The starting design was an antibody Fv directed at an acyl carrier protein from Alphaproteobacteria.

Target sequence: MDKASVTQELTEIFEDVMDLDEVTLEDGTTANDIEEWDSLSHVRLIIAIERHYGIKFSNAEIESLKQFGDIVALVLTKAA

Starting design: VH: EVHLVESGGALVKPGGSLKLSCAASGFTSTPNIMSWVRQTPDKRLEWVATIWYDESQKYYPDSVKGQFTISRDNAKNTLYLQMSSLKSEDTAMYYCSIEDYGRMAYWGQGTSVTVSS VL: DVLMTQTPLSLPVSLGDQASISCKSSQSLDDIYIFSDLEWYLQKPGQSPKLLVYKISKRASGVPDRFSGSGSGTDFTLKISRVEAEDLGTYYCFQNSDEPSAFGGGTKLEIK

Predicted structure:
């Protein structure tokens, strides 16, 4: 599993959760950059990612996520 | 080519036990989420177990909770279902499936379990 | 638990007819656990089930455009615009939005 494939998969999940089309997500993208990305949709996003990869994030891991690139890195660490 | 092959189905007496296997091949990486679905003789489908890649989550409906145990061996890409205290209502064709984006995109051909005196 | 009720149980058709299958959930599927993932599966005789539609209206790879899914809340529909012989079999809806996941009871699409 590599960064490009995880980025593509996470982008698709993000689009589904936020009900958006053709979003471009960069490592530095944050909730401040995307209106639809708020505290509720962030929880929905995390649950959707966990369910997609079949991995559980700890509360500490979730709290450490500040930008999209942090999510990519966490998935690369914990997923197949 | 993705293939799922179930095995271990048999005729067993009520109260008996049986372990089903599902071998997954043709995937580039270990499947994320795997499930068992059964089809009873009346053609109804019932989801019976799901397991996550990291095995942190195992889910069952109340109808089989405490009776069935799902497990997996990621090194072998193999899914298992341990069934105990089998009853006649457990008679079914048992399919394994692999989820893709939360949906069961890949199914095996099934293995038949019959519970009868 | 979110239960799924399909109607009709049997749907006799002539080839070329439009077919419509209904699935109703016992609770709204909008935002139960983040996902409204209502799916449709076809099981042809002697085969395992095969995914046709996911997320209510998205066709799986290789599924012809004569299949269309629609609906929201508790009411969902699968339509086949012109039934072909390869479409015969049993159709199941499935909700994977709330544990425990549940299938509908099935609708057998058959000739006449």
């Amino acid at each position: 599993m590599d960064k490009a494939s995880v980025t593509q998969e996470l982008t698709e999940i993000f689009e589904d959760v936020m009900d958006l089309d053709e979003v471009t997500l960069e490592d530095g993208t944050t909730a401040n950059d995307i209106e639809e990305w708020d505290s509720l949709s962030h929880v929905r996003l995390i649950i959707a990612i966990e369910r997609h990869y079949g991995i559980k994030f700890s509360n500490a891991e979730i709290e450490s996520l500040k930008q999209f690139g942090d999510i990519v890195a966490l998935v690369l660490t914990k997923a197949a | 080519e993705v293939h799922l092959v179930e095995s271990g189905g048999a005729l067993v007496k009520p109260g008996g036990s049986l372990k089903l296997s599902c071998a997954a091949s043709g995937f580039t990486s270990t499947p994320n989420i795997m499930s068992w679905v059964r089809q009873t003789p009346d053609k109804r489908l019932e989801w019976v177990a799901t397991i996550w890649y990291d095995e942190s989550q195992k889910y069952y409906p109340d109808s089989v909770k405490g009776q069935f145990t799902i497990s997996r061996d990621n090194a072998k890409n193999t899914l298992y279902l341990q069934m105990s205290s089998l009853k006649s209502e457990d008679t079914a064709m048992y399919y394994c499936s692999i989820e893709d984006y939360g949906r069961m995109a890949y199914w095996g051909q099934g293995t038949s379990v019959t519970v009868s005196s | 638990d979110v239960l799924m009720t399909q109607t009709p149980l049997s749907l006799p058709v002539s080839l070329g007819d439009q077919a419509s299958i209904s699935c109703k959930s016992s609770q709204s599927l909008d935002d139960i656990y983040i996902f409204s993932d209502l799916e449709w599966y076809l099981q042809k005789p002697g085969q395992s089930p095969k995914l046709l539609v996911y997320k209510i209206s998205k066709r799986a790879s290789g599924v012809p455009d004569r299949f269309s899914g629609s609906g929201s809340g508790t009411d969902f529909t699968l339509k086949i615009s012109r039934v072909e012989a390869e479409d015969l079999g049993t159709y199941y809806c499935f909700q994977n939005s709330d544990e425990p996941s549940a299938f509908g009871g099935g609708t057998k699409l058959e000739i006449k």

All structures and binding outcomes here were computed, not measured. Numbering is sequential along each chain; binder residues are marked VH or VL, and unmarked residues belong to the target.

The Fv sat across the target's E50 to K56 stretch and neighbouring helices. VH N32 lay against H52 and Y53, and VH I33 against R51 and G54. VH W52, VH Y53 and VH D54 covered the G54 to K56 loop, while VH Y101 reached E12, I13 and H52. VL I34 and VL F35 lay along the helix carrying R44 to R51, VL N96 hydrogen-bonded to R51, and VL K55 and VL K58 formed salt bridges with D16. Each mutant was made from, and compared with, the best design so far, called the parent.

## Mutant 1: VH Y101R, VL N96D

It would seem that VH Y101R with VL N96D left predicted affinity far lower. Both made salt bridges, the arginine with D16 and the aspartate with R51. However, the tyrosine's hydrogen bond to E12 and its packing on E12 and I13 disappeared, leaving only its H52 contact. Charge pairs may have been poor compensation for a well-seated ring.

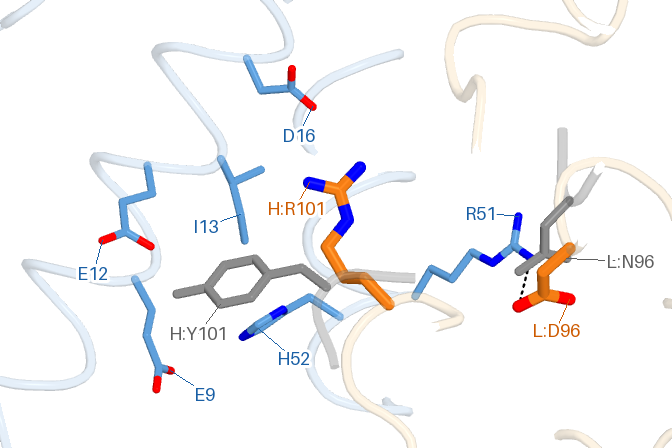
VH Y101R and VL N96D near target E12, I13, D16, R51 and H52, with old side chains gray, new ones orange and target residues blue. Only one of the repeated predictions is pictured each time, with dashes for its possible hydrogen bonds; the text goes by what most predictions agree on, which may be fewer bonds.

## Mutant 2: VH Y53N, VL Y33F

Predicted affinity after VH Y53N and VL Y33F stood far below the parent's, and the complex could not be modelled reliably. VH Y53 had rested on G54, A79 and A80, whereas VL Y33 only grazed I47. Losing the VH ring is the likelier cause, though the pair cannot be separated.

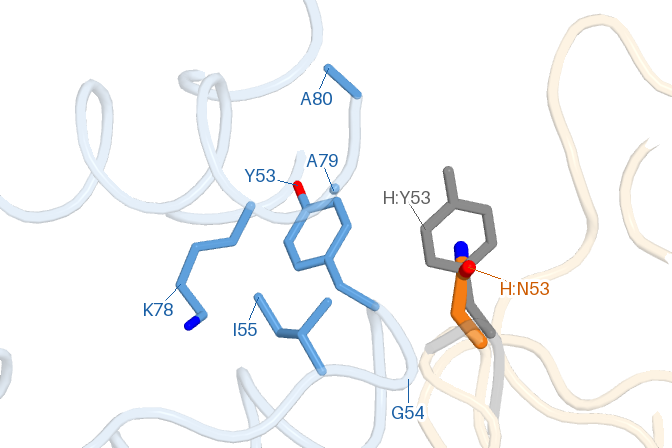
VH Y53N near target G54, A79 and A80.

## Mutant 3: VH I33R, VH W52Q

With VH I33R and VH W52Q, the predicted interface was far worse, with no dependable placement of the Fv. The isoleucine had touched R51 and G54, and the tryptophan had spanned E50, R51 and G54 to K56. Glutamine offers much less surface, and arginine may have been repelled by R51.

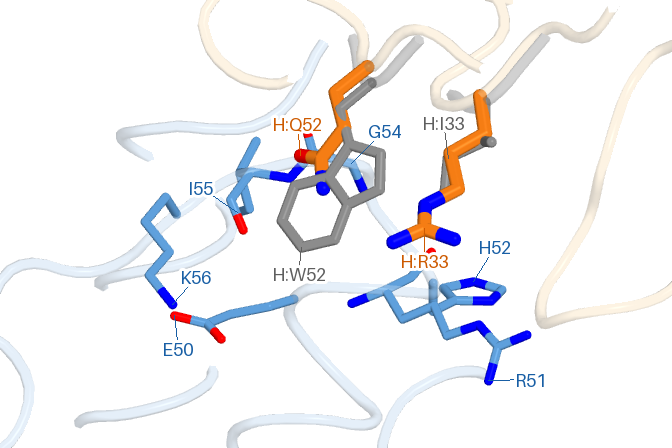
VH W52Q and VH I33R laid onto the parent's pose, near target E50, R51 and G54 to K56.

## Mutant 4: VH I33D, VL F35I

When VH I33D and VL F35I were introduced, predicted binding declined sharply and the docking became uncertain. Both original residues had lain against R51, with VL F35 also reaching A48. Aspartate might seem a natural partner for arginine, but this pair removed nonpolar cover that R51 may have needed.

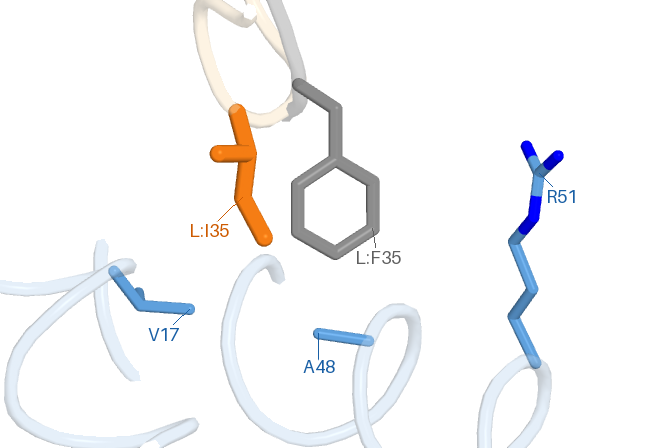
VL F35I near target V17, A48 and R51.

## Mutant 5: VL D31L, VL K55R

VL D31L with VL K55R appeared to leave predicted affinity lower. The aspartate had brushed R44, and leucine found no lasting partner. Arginine preserved the lysine's salt bridge with D16. Elsewhere, VH Y101 exchanged I13 for E9 and VL F35 lost R51, so the cost may have been indirect.

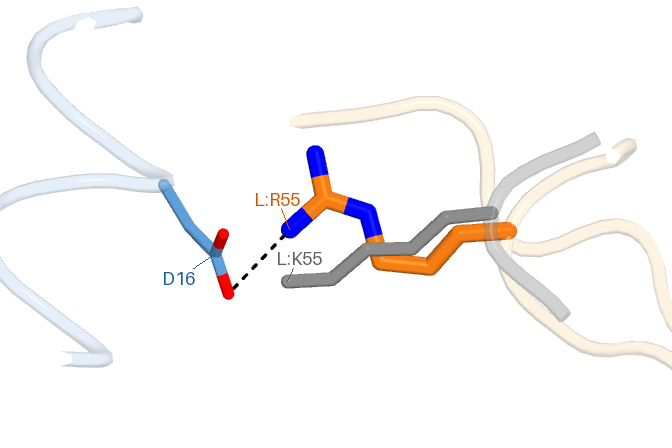
VL K55R beside target D16.

## Mutant 6: VH Y101N, VL K55Y

Predicted affinity after VH Y101N and VL K55Y fell far below the parent's, and no trustworthy binding mode emerged. Asparagine is probably too short to bridge E12, I13 and H52, and tyrosine cannot replace the lysine's salt bridge with D16. Either loss could have mattered.

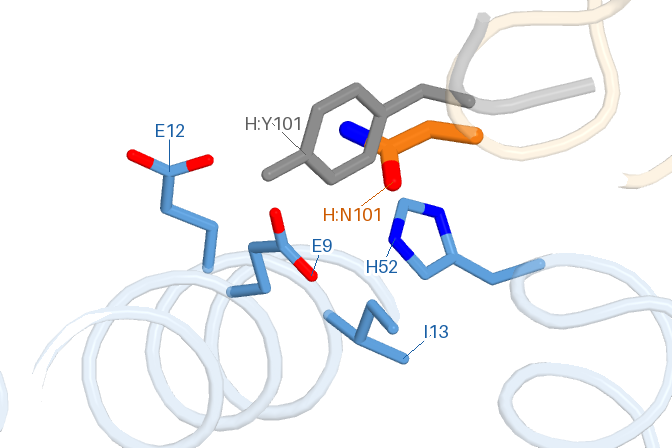
VH Y101N near target E9, E12, I13 and H52.

## Mutant 7: VH D54N, VH Y101H

The modelled interface for VH D54N with VH Y101H was far worse, and its geometry was unresolved. VH D54 had touched I55 and hydrogen-bonded to the backbone at G54 and K56. Asparagine keeps its shape without its charge, while histidine lacks tyrosine's reach toward E12. Even these conservative changes seemed poorly tolerated together.

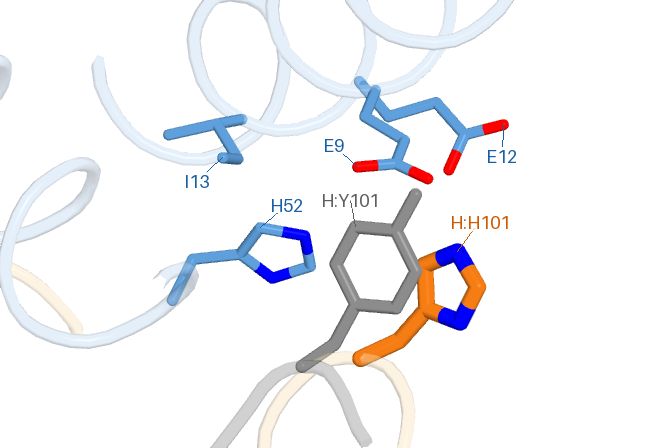
VH Y101H laid onto the parent's pose, near target E9, E12, I13 and H52.

## Mutant 8: VL S97G

When VL S97G was introduced, predicted binding held about steady. Neither serine nor glycine kept a consistent contact with the target, so the side chain apparently contributed little. The parent was retained.

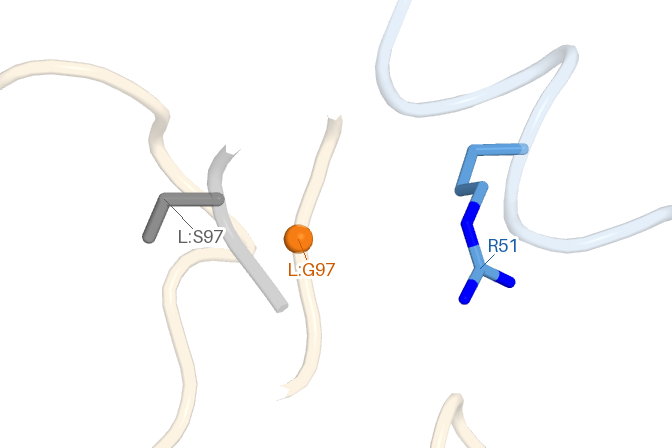
VL S97G near target R51.

## Mutant 9: VH Y53D

It would seem that VH Y53D left predicted affinity far lower, with no reliable pose. This single mutation isolated the position. The tyrosine had covered G54, A79 and A80, a small nonpolar patch that probably suits a broad ring much better than a short, charged side chain.

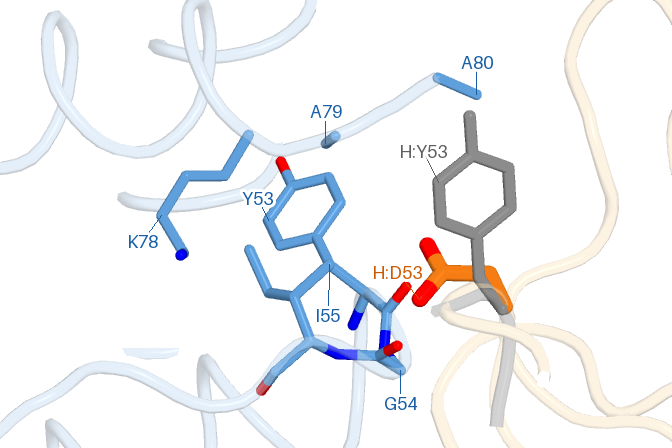
VH Y53D laid onto the parent's pose, near target G54, A79 and A80.

## Mutant 10: VL K55H, VL N96Y

Predicted affinity after VL K55H and VL N96Y stood about level with the parent's, which was kept. Histidine gave up the salt bridge and only skimmed D16, while tyrosine replaced a hydrogen bond to R51 with packing. VH Y101 also stopped packing on E12. Gains and losses may have cancelled, or neither original side chain was critical.

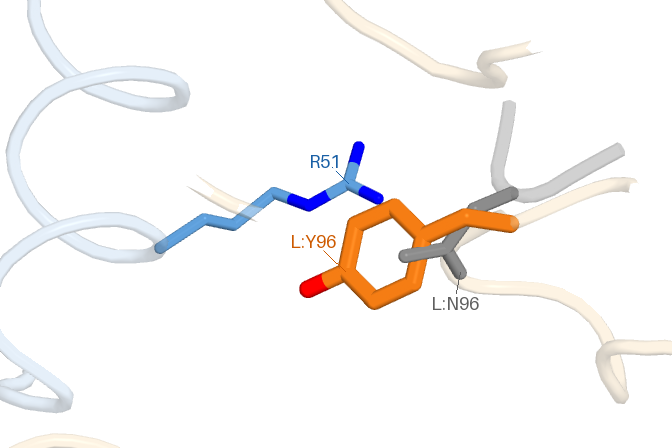
VL N96Y beside target R51.

## Mutant 11: VL I32P, VL F35Y

With VL I32P and VL F35Y, the predicted interface was better, and this mutant became the parent. The isoleucine had made no persistent contact, but proline settled against L40 and R44. Tyrosine kept the ring on R51 while losing A48. VL Y33 now touched V43, and R51 gained a hydrogen bond from the VL S97 backbone and a salt bridge with VL D98. Proline may have shaped CDR-L1 to fit the helix, though neither mutation was tested alone.

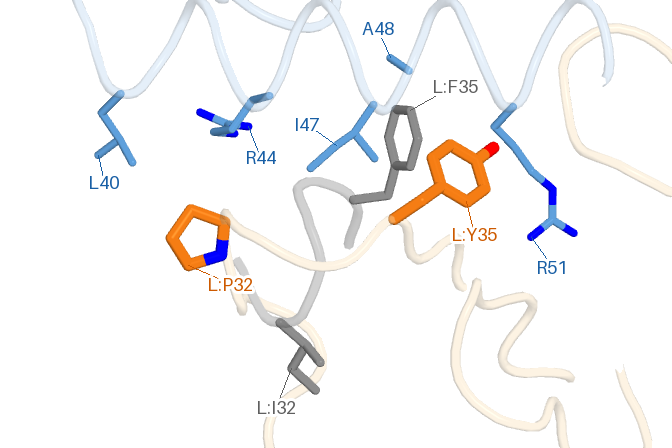
VL F35Y and VL I32P near target L40, R44, I47, A48 and R51, with the earlier binder laid onto the mutant's pose.

## Mutant 12: VH I33S, VH S56E

When VH I33S and VH S56E were introduced, predicted binding dropped steeply and the Fv could not be placed with confidence. Serine removed the nonpolar bulk beside R51 and G54. VH S56 had been just within reach of K56, but any attraction from glutamate did not rescue the pair.

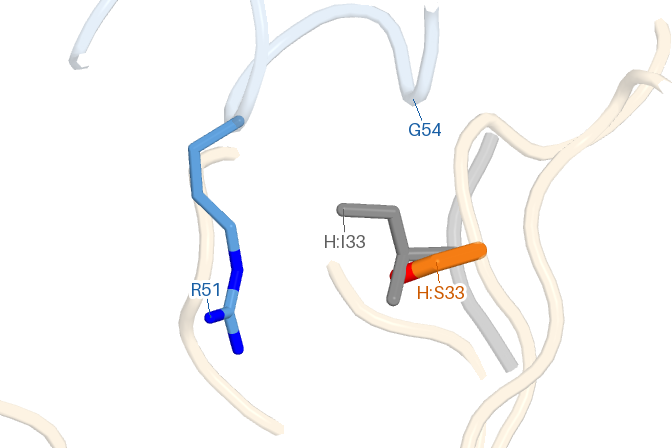
VH I33S laid onto the parent's pose, near target R51 and G54.

## Mutant 13: VH E99N

VH E99N appeared to leave predicted affinity far lower. In this parent, the glutamate formed a salt bridge with R51; the shorter, neutral asparagine held no stable contact. VH W52 also lost K56 and VH D54 lost I55, suggesting that the charge pair helped seat the neighbouring loop.

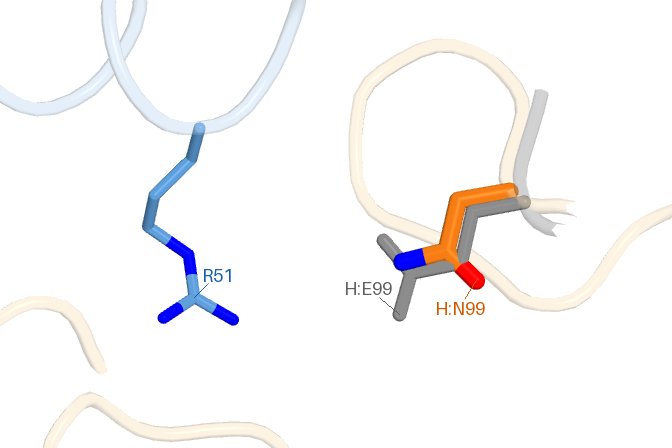
VH E99N near target R51.

## Mutant 14: VH I33V

Predicted affinity after VH I33V stood above the parent's, and the mutation was carried forward. Valine only lightly touched R51, H52 and G54, where isoleucine had pressed on R51 and G54. The gains lay elsewhere: a backbone hydrogen bond from VH Y101 to H52, a salt bridge from VH R103 to D16, and a hydrogen bond from VL K55 to the D16 backbone. Trimming one carbon may have let the surrounding loops settle closer.

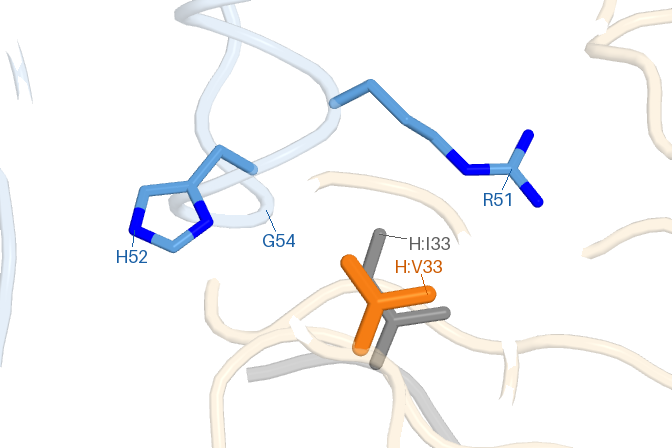
VH I33V near target R51, H52 and G54.

## Mutant 15: VH Y53I, VL N96E

The computed interface for VH Y53I with VL N96E was far worse. Isoleucine kept contact with G54 but lost the backbone hydrogen bond there, along with A79 and A80. VH D54 lost its hold on G54 and I55, and VH N32 its packing on H52. Glutamate formed a salt bridge with R51 and VH Q57 reached K56, without making up the difference. Hydrophobicity alone seemed unable to replace the ring.

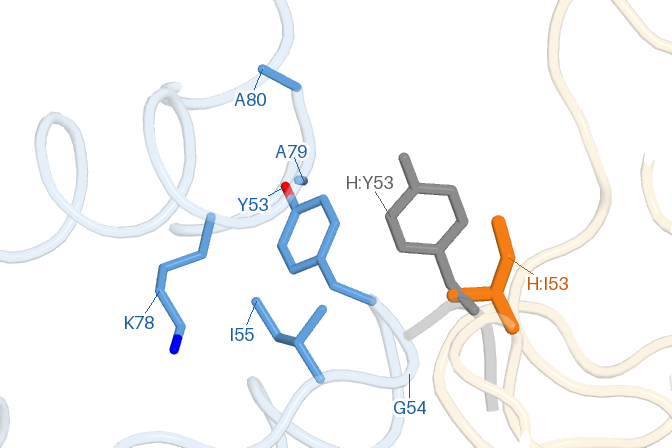
VH Y53I near target G54, A79 and A80.

## Mutant 16: VH T30N, VH D54T

When VH T30N and VH D54T were introduced, predicted binding declined greatly. VH position 30 lost a faint contact with A80. Threonine at VH position 54 still hydrogen-bonded to G54 but no longer engaged I55 or the K56 backbone. Although VH Q57 met K56, VH Y53 came off A79 and A80, and VL S97 lost R51. Aspartate may have kept CDR-H2 aligned with the target loop.

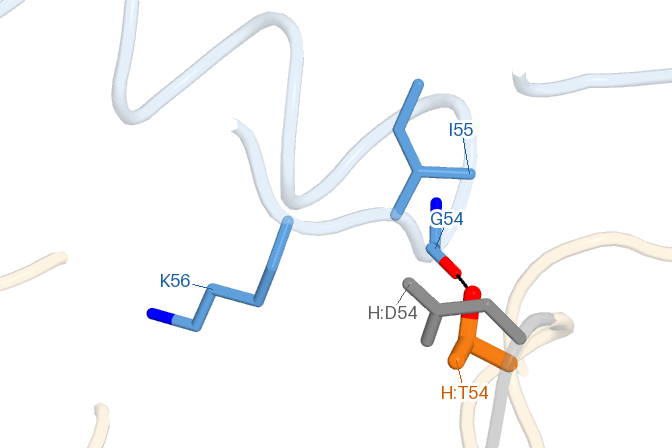
VH D54T near target G54, I55 and K56.

## Mutant 17: VH S29T, VH V33A

It would seem that VH S29T with VH V33A left predicted affinity far lower. Threonine gained a hydrogen bond to the M1 backbone, while alanine retained only a glancing contact with H52. VH T30 and VH P31 moved against target Y53, but VH N32 lost both H52 and target Y53. CDR-H1 appeared to have shifted, perhaps because alanine was too small to support it.

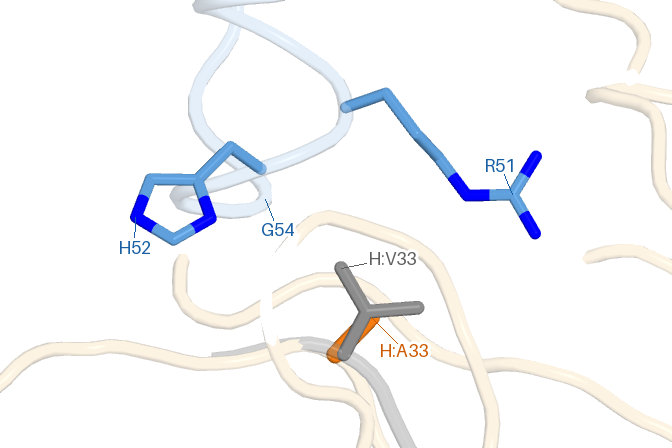
VH V33A near target R51, H52 and G54.

## Mutant 18: VH P31A, VH N32R

Predicted affinity after VH P31A and VH N32R stood above the parent's, and both were kept. Proline had lacked a regular partner, whereas alanine nestled against target Y53 and A79. Arginine gave up the asparagine's hydrogen bond to H52 but still lay against it, adding a salt bridge with E9 and a backbone hydrogen bond with target Y53.

VH V33 now packed on R51, VH Y53 hydrogen-bonded to the A79 backbone, and VL K55 formed a salt bridge with D16, although VH W52 lost R51 and VH Y53 lost A80. A freer backbone and a longer, positive side chain may have worked together; their shares are unknown.

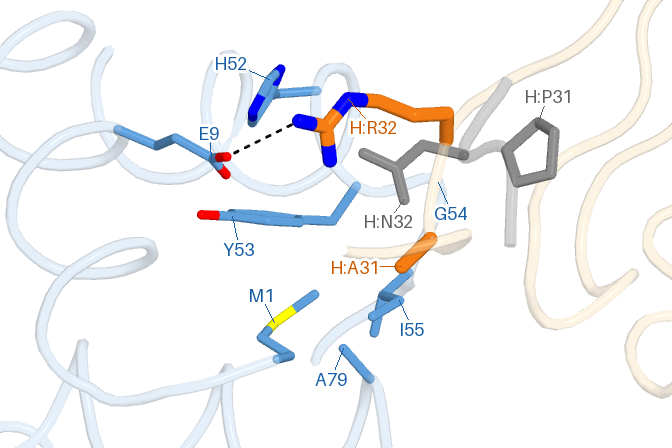
VH N32R and VH P31A near target E9, H52, Y53 and A79.

## The resulting design and its target

Mutant 18 was the best overall, combining VH P31A, VH N32R, VH I33V, VL I32P and VL F35Y. Its modelled interface was confident, and its predicted binding far better than the start's.

Final design: VH: EVHLVESGGALVKPGGSLKLSCAASGFTSTARVMSWVRQTPDKRLEWVATIWYDESQKYYPDSVKGQFTISRDNAKNTLYLQMSSLKSEDTAMYYCSIEDYGRMAYWGQGTSVTVSS VL: DVLMTQTPLSLPVSLGDQASISCKSSQSLDDPYIYSDLEWYLQKPGQSPKLLVYKISKRASGVPDRFSGSGSGTDFTLKISRVEAEDLGTYYCFQNSDEPSAFGGGTKLEIK

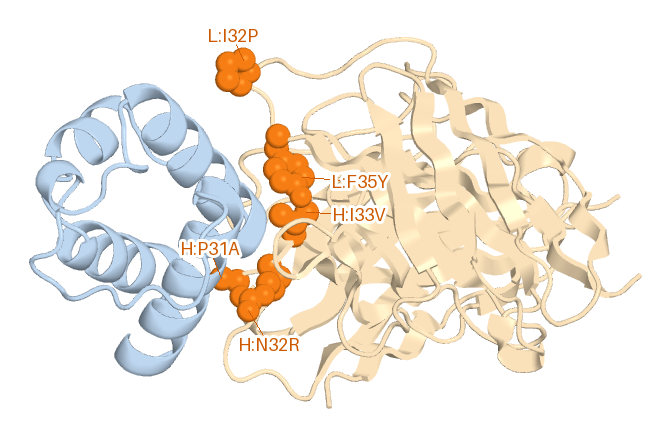
The whole final complex, with the target pale blue, the binder pale orange and side chains that differ from the start as orange spheres.

The predictions favored surrounding R51 with both charge and packing: acidic VH E99 and VL D98, a hydrogen bond from VL N96, the ring of VL Y35, and a modest nonpolar side chain at VH position 33. Valine did best there, while mutants carrying alanine or polar residues fared badly, always alongside another mutation.

Along G54 to K56 and A79, they favored aromatic VH W52 and VH Y53, with VH D54 bonding to the target backbone. The acidic face suited tyrosine at VH position 101 over E12, I13 and H52, flanked by positive residues: VH R32 for E9, and VH R103, VL K55 and VL K58 for D16. Small VH A31 fitted beside target Y53 and A79, and VL P32 and VL Y33 covered L40 and V43.

The clearest things to avoid, each shown by a single mutation, were replacing the VH Y53 ring with aspartate and removing the VH E99 acid. Paired mutations also argued against replacing VH W52, VH D54 or VH Y101. New salt bridges were not enough when predicted to come at the expense of aromatic packing and existing hydrogen bonds.